Interviewer: The target is YdaS, a Cro-superfamily DNA-binding transcriptional regulator from Hyphomicrobiales: MENRDASLVSAIDRIGSAAKLATLVGVSPQALSQWRRVPPLRVLDVERVTGVPRHELRPDLYPAPCVPAPTEEAAA

The starting antibody Fv has heavy (HC) and light (LC) chains, each numbered sequentially: VH: QVQLVQSGAEVKKPGASVKVSCKASGYNSLRHVRHWVRQAPGQGLEWMGYILLKTDETEYNQKFKDRVTMTRDTSTSTVYMELSSLRSEDTAVYYCARQSLYTYTIDYWGQGTLVTVSS VL: DVVMTQSPLSLPVTLGQPASISCRSSQSYGLSPLYGYFHWFQQRPGQSPRRLIYKLSERASGVPDRFSGSGSGTDFTLKISRVEAEDVGVYYCSQYLQDPITFGGGTKVEIK

The two are predicted to dock like this:
């Protein structure tokens, strides 16, 4: 098995299986099986279905908020 | 404002390669992926893949996986798409397009680059 | 790959009349589509595509409220309540439900 990022392992554990997570975020089990970390275009979907925050899934892409964050759908 | 400016039209022979550039301005390009989508004459749109400028992460449509390479130059906010072993059916307008990591939708498109493959 | 089938391929419309464009996906994943996966693009003659509707039903900035998107399961619809001259062009649905991203074949809207 390839070394998976701890946040992805946590996301899978919260759902119960990799196959179930794949179903919930709308990817094939084969596609998810190749993930070492959550791909850039799937971060918000994994956050929504698992509750693992985007800044824990991909801290390189999403900064942690200093105060409770509003829901954001757009960036300049 | 947001602009994606692509390199000029290319005429290529079968078996050659083409490399199309896409330079971004007017936004923080590190927070967006850059897609490549092509449109053959009189046809619809076909997704080729994306590159994330910040991390160099790519995903390619399996149809092109063995022939496409996407690269980036973070200092100029430029991405490149190279398609090798060209065939006549690769004749198309090649678009780059950006997608925010916050909205998961393509929102701006480049002007397109016509690549003609003919013998 | 998810095949996106649009109908009609050509849609001549009288100015001021409604127009409706269908898009059907070849797959449903039971829990799909999640609202982030279906989008509509408009391509006016000689121009690049532009975002029209995203997340199934959200209008992009600058898109008039005569455009609306809806759908569920595998069936999605773009409606124009009253067609205007600037609405001429080709309309594409797209999905990011499963890699690769795929587009419908397009519906050409023309004024008759």
């Amino acid at each position: 098995m390839e070394n998976r990022d701890a946040s992805l392992v946590s996301a899978i554990d919260r759902i119960g299986s990799a196959a179930k997570l794949a179903t919930l975020v709308g990817v094939s089990p084969q596609a998810l099986s190749q993930w070492r970390r959550v791909p850039p275009l799937r971060v918000l979907d994994v956050e929504r279905v698992t509750g693992v925050p985007r800044h824990e899934l991909r801290p390189d892409l999403y900064p942690a908020p200093c105060v409770p964050a509003p829901t954001e759908e757009a960036a300049a | 404002q947001v602009q994606l400016v692509q390199s000029g039209a290319e005429v290529k022979k079968p078996g050659a390669s083409v490399k199309v550039s896409c330079k971004a301005s007017g936004y923080n390009s590190l927070r967006h992926v850059r897609h490549w989508v092509r449109q053959a004459p009189g046809q619809g749109l076909e997704w080729m893949g994306y590159i994330l400028l910040k991390t160099d992460e790519t995903e390619y449509n399996q149809k092109f996986k063995d022939r496409v390479t996407m690269t980036r130059d973070t200092s100029t906010s430029t991405v490149y798409m190279e398609l090798s072993s060209l065939r006549s059916e690769d004749t198309a307008v090649y678009y780059c397009a950006r997608q925010s990591l916050y909205t998961y939708t393509i929102d701006y498109w480049g002007q397109g680059t016509l690549v003609t493959v003919s013998s | 790959d998810v095949v996106m089938t649009q109908s009609p391929l050509s849609l001549p419309v009288t100015l001021g009349q409604p127009a409706s464009i269908s898009c059907r996906s070849s797959q449903s994943y039971g829990l799909s589509p999640l609202y982030g996966y279906f989008h509509w693009f408009q391509q006016r003659p000689g121009q690049s595509p532009r975002r029209l509707i995203y997340k199934l039903s959200e209008r992009a900035s600058g898109v008039p409220d005569r455009f609306s998107g809806s759908g569920s399961g595998t069936d999605f619809t773009l409606k124009i309540s009253r067609v205007e001259a600037e609405d001429v062009g080709v309309y594409y649905c797209s999905q990011y439900l499963q890699d690769p991203i795929t587009f419908g074949g397009g519906t050409k809207v023309e004024i008759k």

Nothing here is assayed; all structures and binding effects are model predictions.

With HC Ser100 to Thr, HC Thr103 to Glu and LC Leu97 to Val, does the antibody bind more tightly?

Designer: No, about as tightly in the prediction, so the starting design stays. Neither HC position has a steady contact before or after. The pose shifts, but valine, like leucine, only grazes target Gly26 and Arg42.

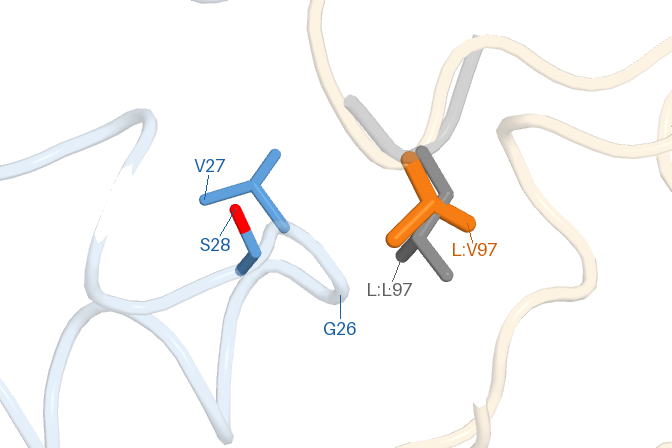
LC Leu97 to Val near target Gly26, Val27 and Ser28, with the old side chain gray, the new orange and the target blue. These views use one predicted model apiece and draw its polar contacts as dashes; only those that persist from model to model count as bonds in the text.

Interviewer: Would HC Lys54 to Arg, HC Tyr102 to His, LC Tyr37 to Trp and LC Gln98 to Leu outcompete the starting design?

Designer: No, it is predicted to lose badly, with no reliable pose. LC Tyr37 normally hydrogen-bonds to target Asp45, and HC Lys54 to target Asp60's backbone. Bulkier replacements may disturb either bond.

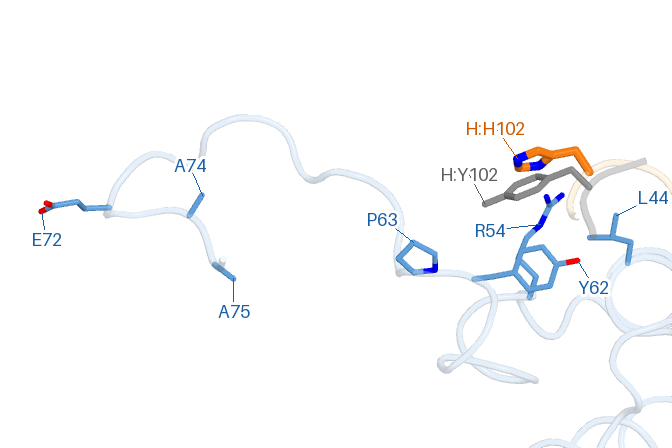
HC Tyr102 to His near target Leu44 and Tyr62.

Interviewer: Do HC Leu101 to Arg, HC Tyr102 to Trp and LC Leu34 to Lys leave affinity intact?

Designer: No, predicted affinity drops sharply, and the pose is uncertain. HC Leu101 rests against target Pro40, Leu61 and Tyr62, a largely nonpolar patch that probably suits a charged arginine poorly.

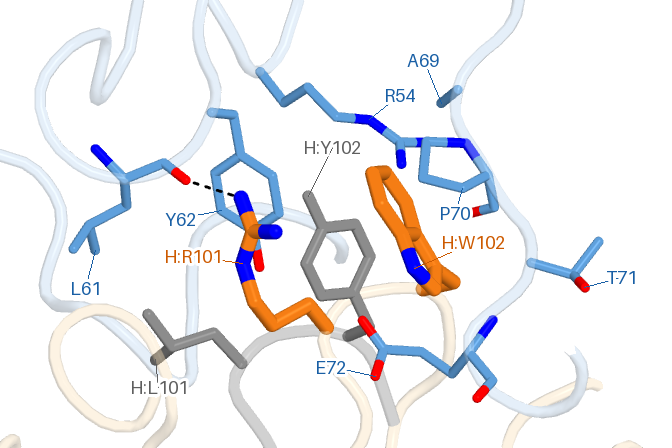
HC Leu101 to Arg and Tyr102 to Trp near target Leu61 and Tyr62.

Interviewer: Do HC Leu101 to Trp, HC Tyr102 to His and HC Tyr104 to Phe enhance affinity?

Designer: No, computed affinity is greatly diminished, without a dependable pose. In CDR-H3, Tyr104 hydrogen-bonds to the target backbone at Pro40, Val43 and Leu44. Phenylalanine lacks its hydroxyl, and tryptophan may crowd the leucine's site.

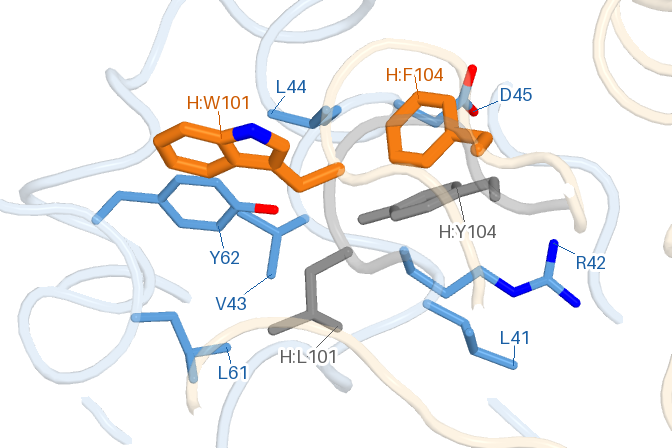
HC Tyr104 to Phe and Leu101 to Trp near target Leu41, Leu44 and Leu61.

Interviewer: Could LC Tyr29 to Phe, LC Ser32 to Glu and LC Pro100 to Gln weaken the interaction?

Designer: Unlikely; they are predicted to strengthen it, making this the best design so far. None holds the target steadily, before or after. However, LC Leu34 now meets target Gly26, and LC Gln98 hydrogen-bonds to the target backbone at Gly26 and Ser28, suggesting an indirect effect on loop shape.

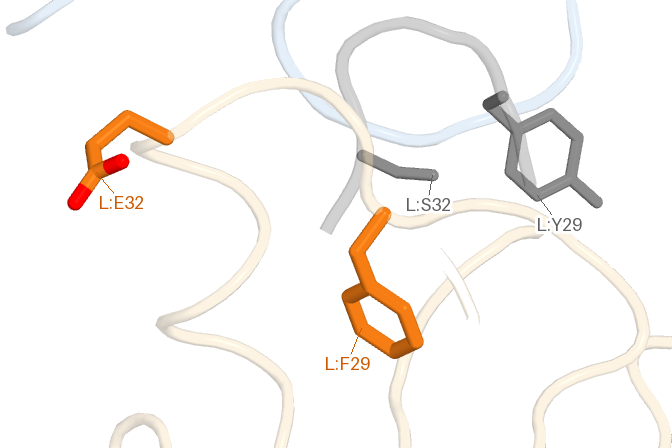
LC Tyr29 to Phe and Ser32 to Glu, with no target residue close enough to draw.

Interviewer: Building on that, do HC Glu57 to Phe and HC Ser100 to Ala tighten binding?

Designer: No, modelled binding is far weaker, with no trustworthy pose. HC Glu57 forms salt bridges with target Arg37 and Arg58, which phenylalanine cannot do. That seems the likelier cause, since HC Ser100 has no steady contact.

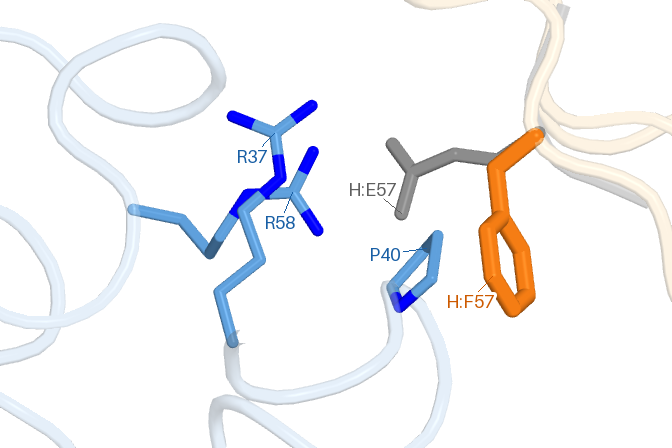
HC Glu57 to Phe, overlaid on the earlier pose, near target Arg37 and Arg58.

Interviewer: Would HC Glu57 to Lys with HC Tyr104 to Asn outcompete the best design so far?

Designer: No, a heavy loss is expected, and no clear pose emerges. Lysine would bring positive charge toward those target arginines, while asparagine gives up the ring lying against target Leu41 and Leu44.

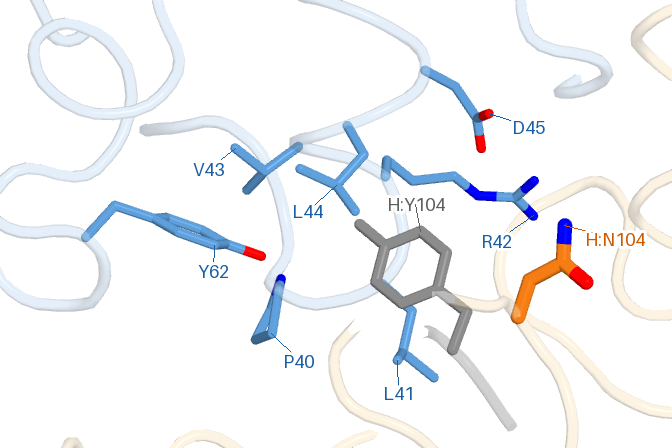
HC Tyr104 to Asn, overlaid on the earlier pose, near target Leu41 and Leu44.

Interviewer: Is affinity unchanged by HC Tyr102 to Asp and LC Tyr96 to Gly?

Designer: No, predicted affinity actually increases, and both carry forward. The HC tyrosine had touched target Pro70, and the LC tyrosine target Leu41 and Arg42; their replacements hardly reach the target. The pose shifts, bringing HC Arg31 against target Tyr62 and LC Gln98 against target Val27. Shedding bulk may let the antibody settle better.

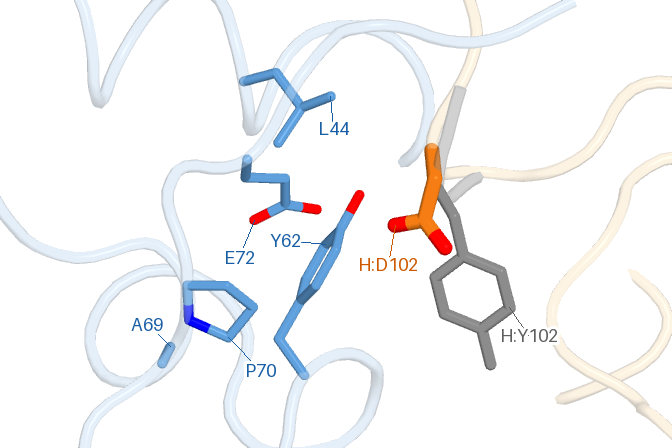
HC Tyr102 to Asp near target Leu44, Tyr62 and Pro70.

Interviewer: Is affinity enhanced by HC Val33 to Ala, HC Thr103 to Gly and LC Pro33 to Val?

Designer: No, it is much diminished in the model, and the pose is unresolved. HC Val33 contacts target Leu41, and LC Pro33 target Arg48. Alanine may be too short, and adding glycine or removing proline may loosen the loops.

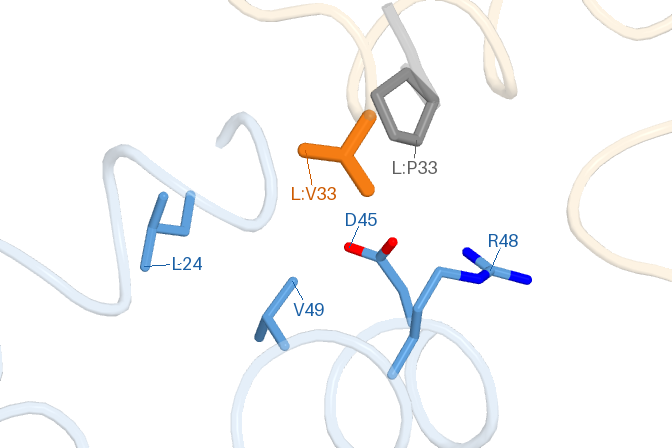
LC Pro33 to Val near target Leu24 and Arg48.

Interviewer: Could LC Gly30 to Pro and LC Leu31 to Glu weaken binding?

Designer: Unlikely; predicted binding stays similar, and the pair is not kept. Glutamate loses leucine's contact with target Leu24, and proline only brushes the surface. New HC Tyr104 contacts with target Pro40 and Leu41 may compensate.

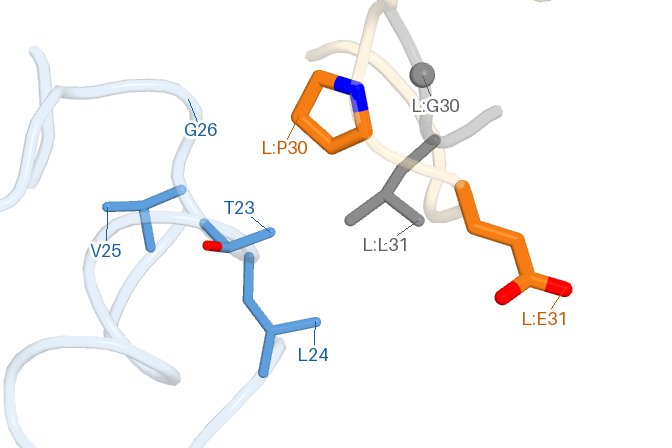
LC Gly30 to Pro and Leu31 to Glu near target Thr23 and Leu24.

Interviewer: Is binding tighter with HC Tyr50 to Asn, HC Thr103 to Ser, LC Leu31 to Ile and LC Leu34 to Phe?

Designer: No, it is predicted to be much looser, with no convincing pose. Asparagine removes a ring from target Leu41, and phenylalanine may be too bulky where LC Leu34 meets target Val25 and Gly26.

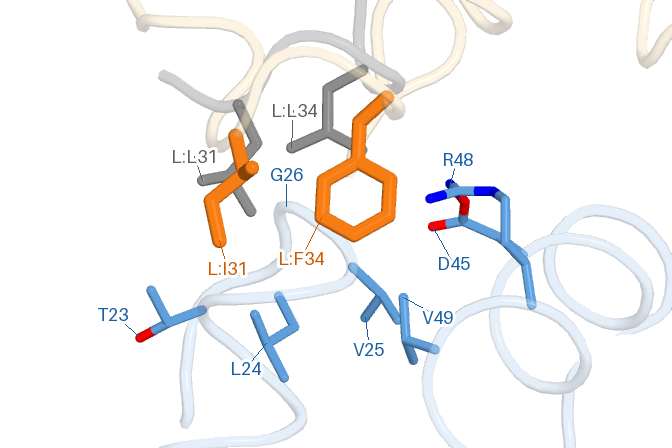
LC Leu31 to Ile and Leu34 to Phe near target Leu24, Val25 and Gly26.

Interviewer: Would HC Arg31 to Ser with HC Tyr50 to Phe outcompete the best design so far?

Designer: No, the prediction is that it would lose. Serine gives up arginine's hydrogen bond to target Leu61's backbone and its contact with target Tyr62. Phenylalanine still covers target Leu41, so serine is the likelier cause.

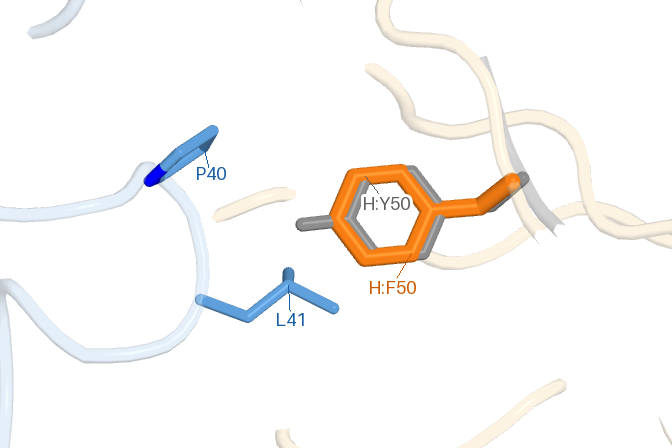
HC Tyr50 to Phe near target Pro40 and Leu41.

Interviewer: Do LC Gly30 to Pro, LC Leu31 to Ile, LC Tyr54 to Asn and LC Asp99 to Glu leave affinity as it is?

Designer: No, computed affinity rises, and this becomes the best design so far. In CDR-L3, aspartate's salt bridge with target Arg42 gives way to the longer glutamate, which lies against target Val27 and Trp35 and hydrogen-bonds to the latter. Isoleucine keeps the target Leu24 contact, proline skims target Thr23, and framework position 54 stays clear. Glutamate's reach may help, but the gain belongs to the whole set.

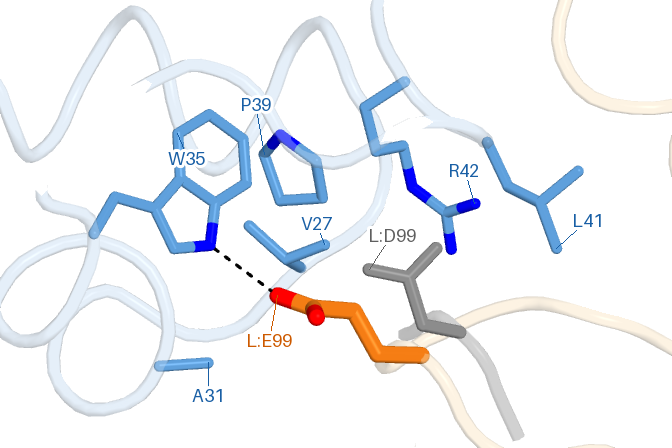
LC Asp99 to Glu near target Val27, Trp35 and Arg42.

Interviewer: Does adding HC Thr103 to Gly, LC Pro33 to Val and LC Gln98 to Asp enhance affinity?

Designer: No, modelled affinity falls steeply. Valine still meets target Arg48, and aspartate keeps the hydrogen bonds but loses packing against target Ser28. These local changes hardly explain the fall. HC Leu101 also loses target Pro40 and Leu61, perhaps because glycine loosens CDR-H3.

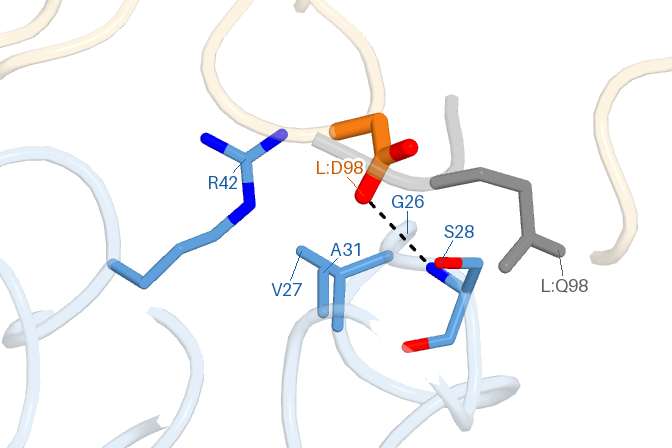
LC Gln98 to Asp near target Gly26, Val27 and Ser28.

Interviewer: Could HC Arg31 to Phe, LC Pro33 to Ala and LC Tyr37 to Asp weaken the interaction?

Designer: Yes, severely, according to the prediction. LC Tyr37 hydrogen-bonds to target Arg42, Asp45 and the Leu41 backbone. Aspartate pairs with that arginine but sits near Asp45, which probably repels it. Phenylalanine loses the bond to target Leu61's backbone, and alanine scarcely reaches target Arg48.

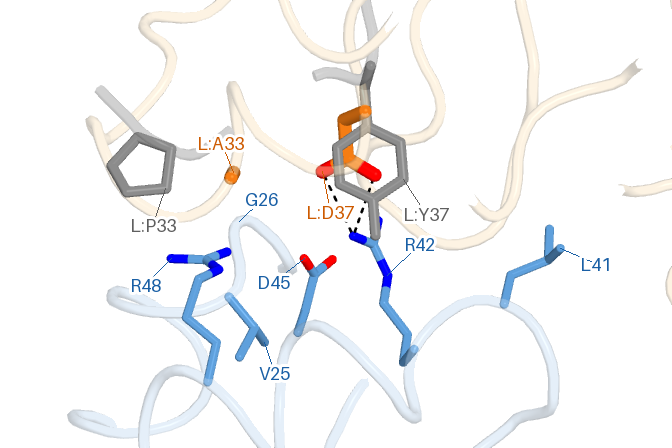
LC Tyr37 to Asp and Pro33 to Ala near target Arg42, Asp45 and Arg48.

Interviewer: Does a design with HC Val33 to Ala and LC Tyr37 to Ser bind more tightly?

Designer: No, far less tightly in the model. Both replacements seem too short: alanine loses target Leu41, and serine loses the tyrosine's whole network. HC Leu101 again slips off target Pro40 and Leu61.

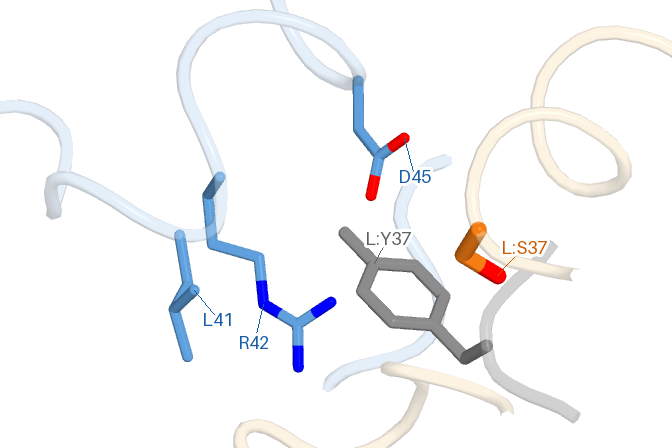
LC Tyr37 to Ser near target Leu41, Arg42 and Asp45.

Interviewer: Would HC Tyr50 to Val, HC Glu57 to Phe, LC Gly96 to Ser and LC Leu97 to Val outcompete the best design so far?

Designer: No, it is expected to lose by a wide margin. HC Val50 misses target Leu41, HC Phe57 keeps target Pro40 but forfeits the salt bridges, and LC Ser96 lacks glycine's backbone bond to target Arg42. Each loss could contribute.

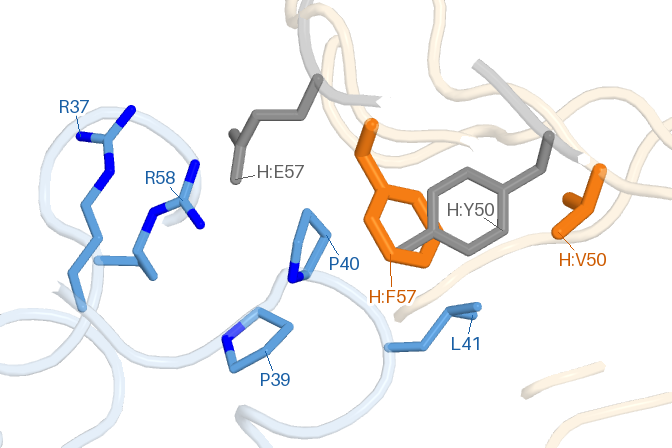
HC Glu57 to Phe and Tyr50 to Val near target Arg37, Leu41 and Arg58.

Interviewer: Which design is best overall?

Designer: The one combining HC Tyr102 to Asp with the LC replacements Tyr29 to Phe, Gly30 to Pro, Leu31 to Ile, Ser32 to Glu, Tyr54 to Asn, Tyr96 to Gly, Asp99 to Glu and Pro100 to Gln. It has a confidently modelled interface and is predicted to bind far better than the start: VH: QVQLVQSGAEVKKPGASVKVSCKASGYNSLRHVRHWVRQAPGQGLEWMGYILLKTDETEYNQKFKDRVTMTRDTSTSTVYMELSSLRSEDTAVYYCARQSLDTYTIDYWGQGTLVTVSS VL: DVVMTQSPLSLPVTLGQPASISCRSSQSFPIEPLYGYFHWFQQRPGQSPRRLINKLSERASGVPDRFSGSGSGTDFTLKISRVEAEDVGVYYCSQGLQEQITFGGGTKVEIK

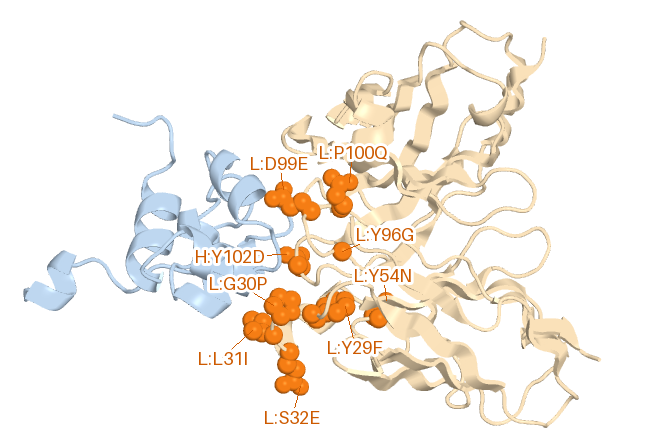
The final complex, with the target pale blue, the binder pale orange and changed side chains as orange spheres.

Interviewer: What does this target want from a binder?

Designer: The predictions favor nonpolar cover over target Pro40, Leu41 and Leu61, supplied by HC Val33, Leu52, Leu101 and an aromatic ring at HC 50. Beside that patch, they favor tyrosines at HC 104 and LC 37, which combine packing with hydrogen bonds along target Pro40 to Asp45. Around the edge, HC Glu57 pairs with target Arg37 and Arg58, HC Arg31 and LC Gln98 bond to the target backbone, and LC Glu99 reaches target Trp35.

They disfavor shrinking HC Val33, HC Tyr50 or LC Tyr37, removing the acid at HC 57, adding charge or bulk at HC 101, and placing glycine at HC 103, while smaller residues suit HC 102 and LC 96 together. Because the replacements come in groups, these single-position preferences remain inferences.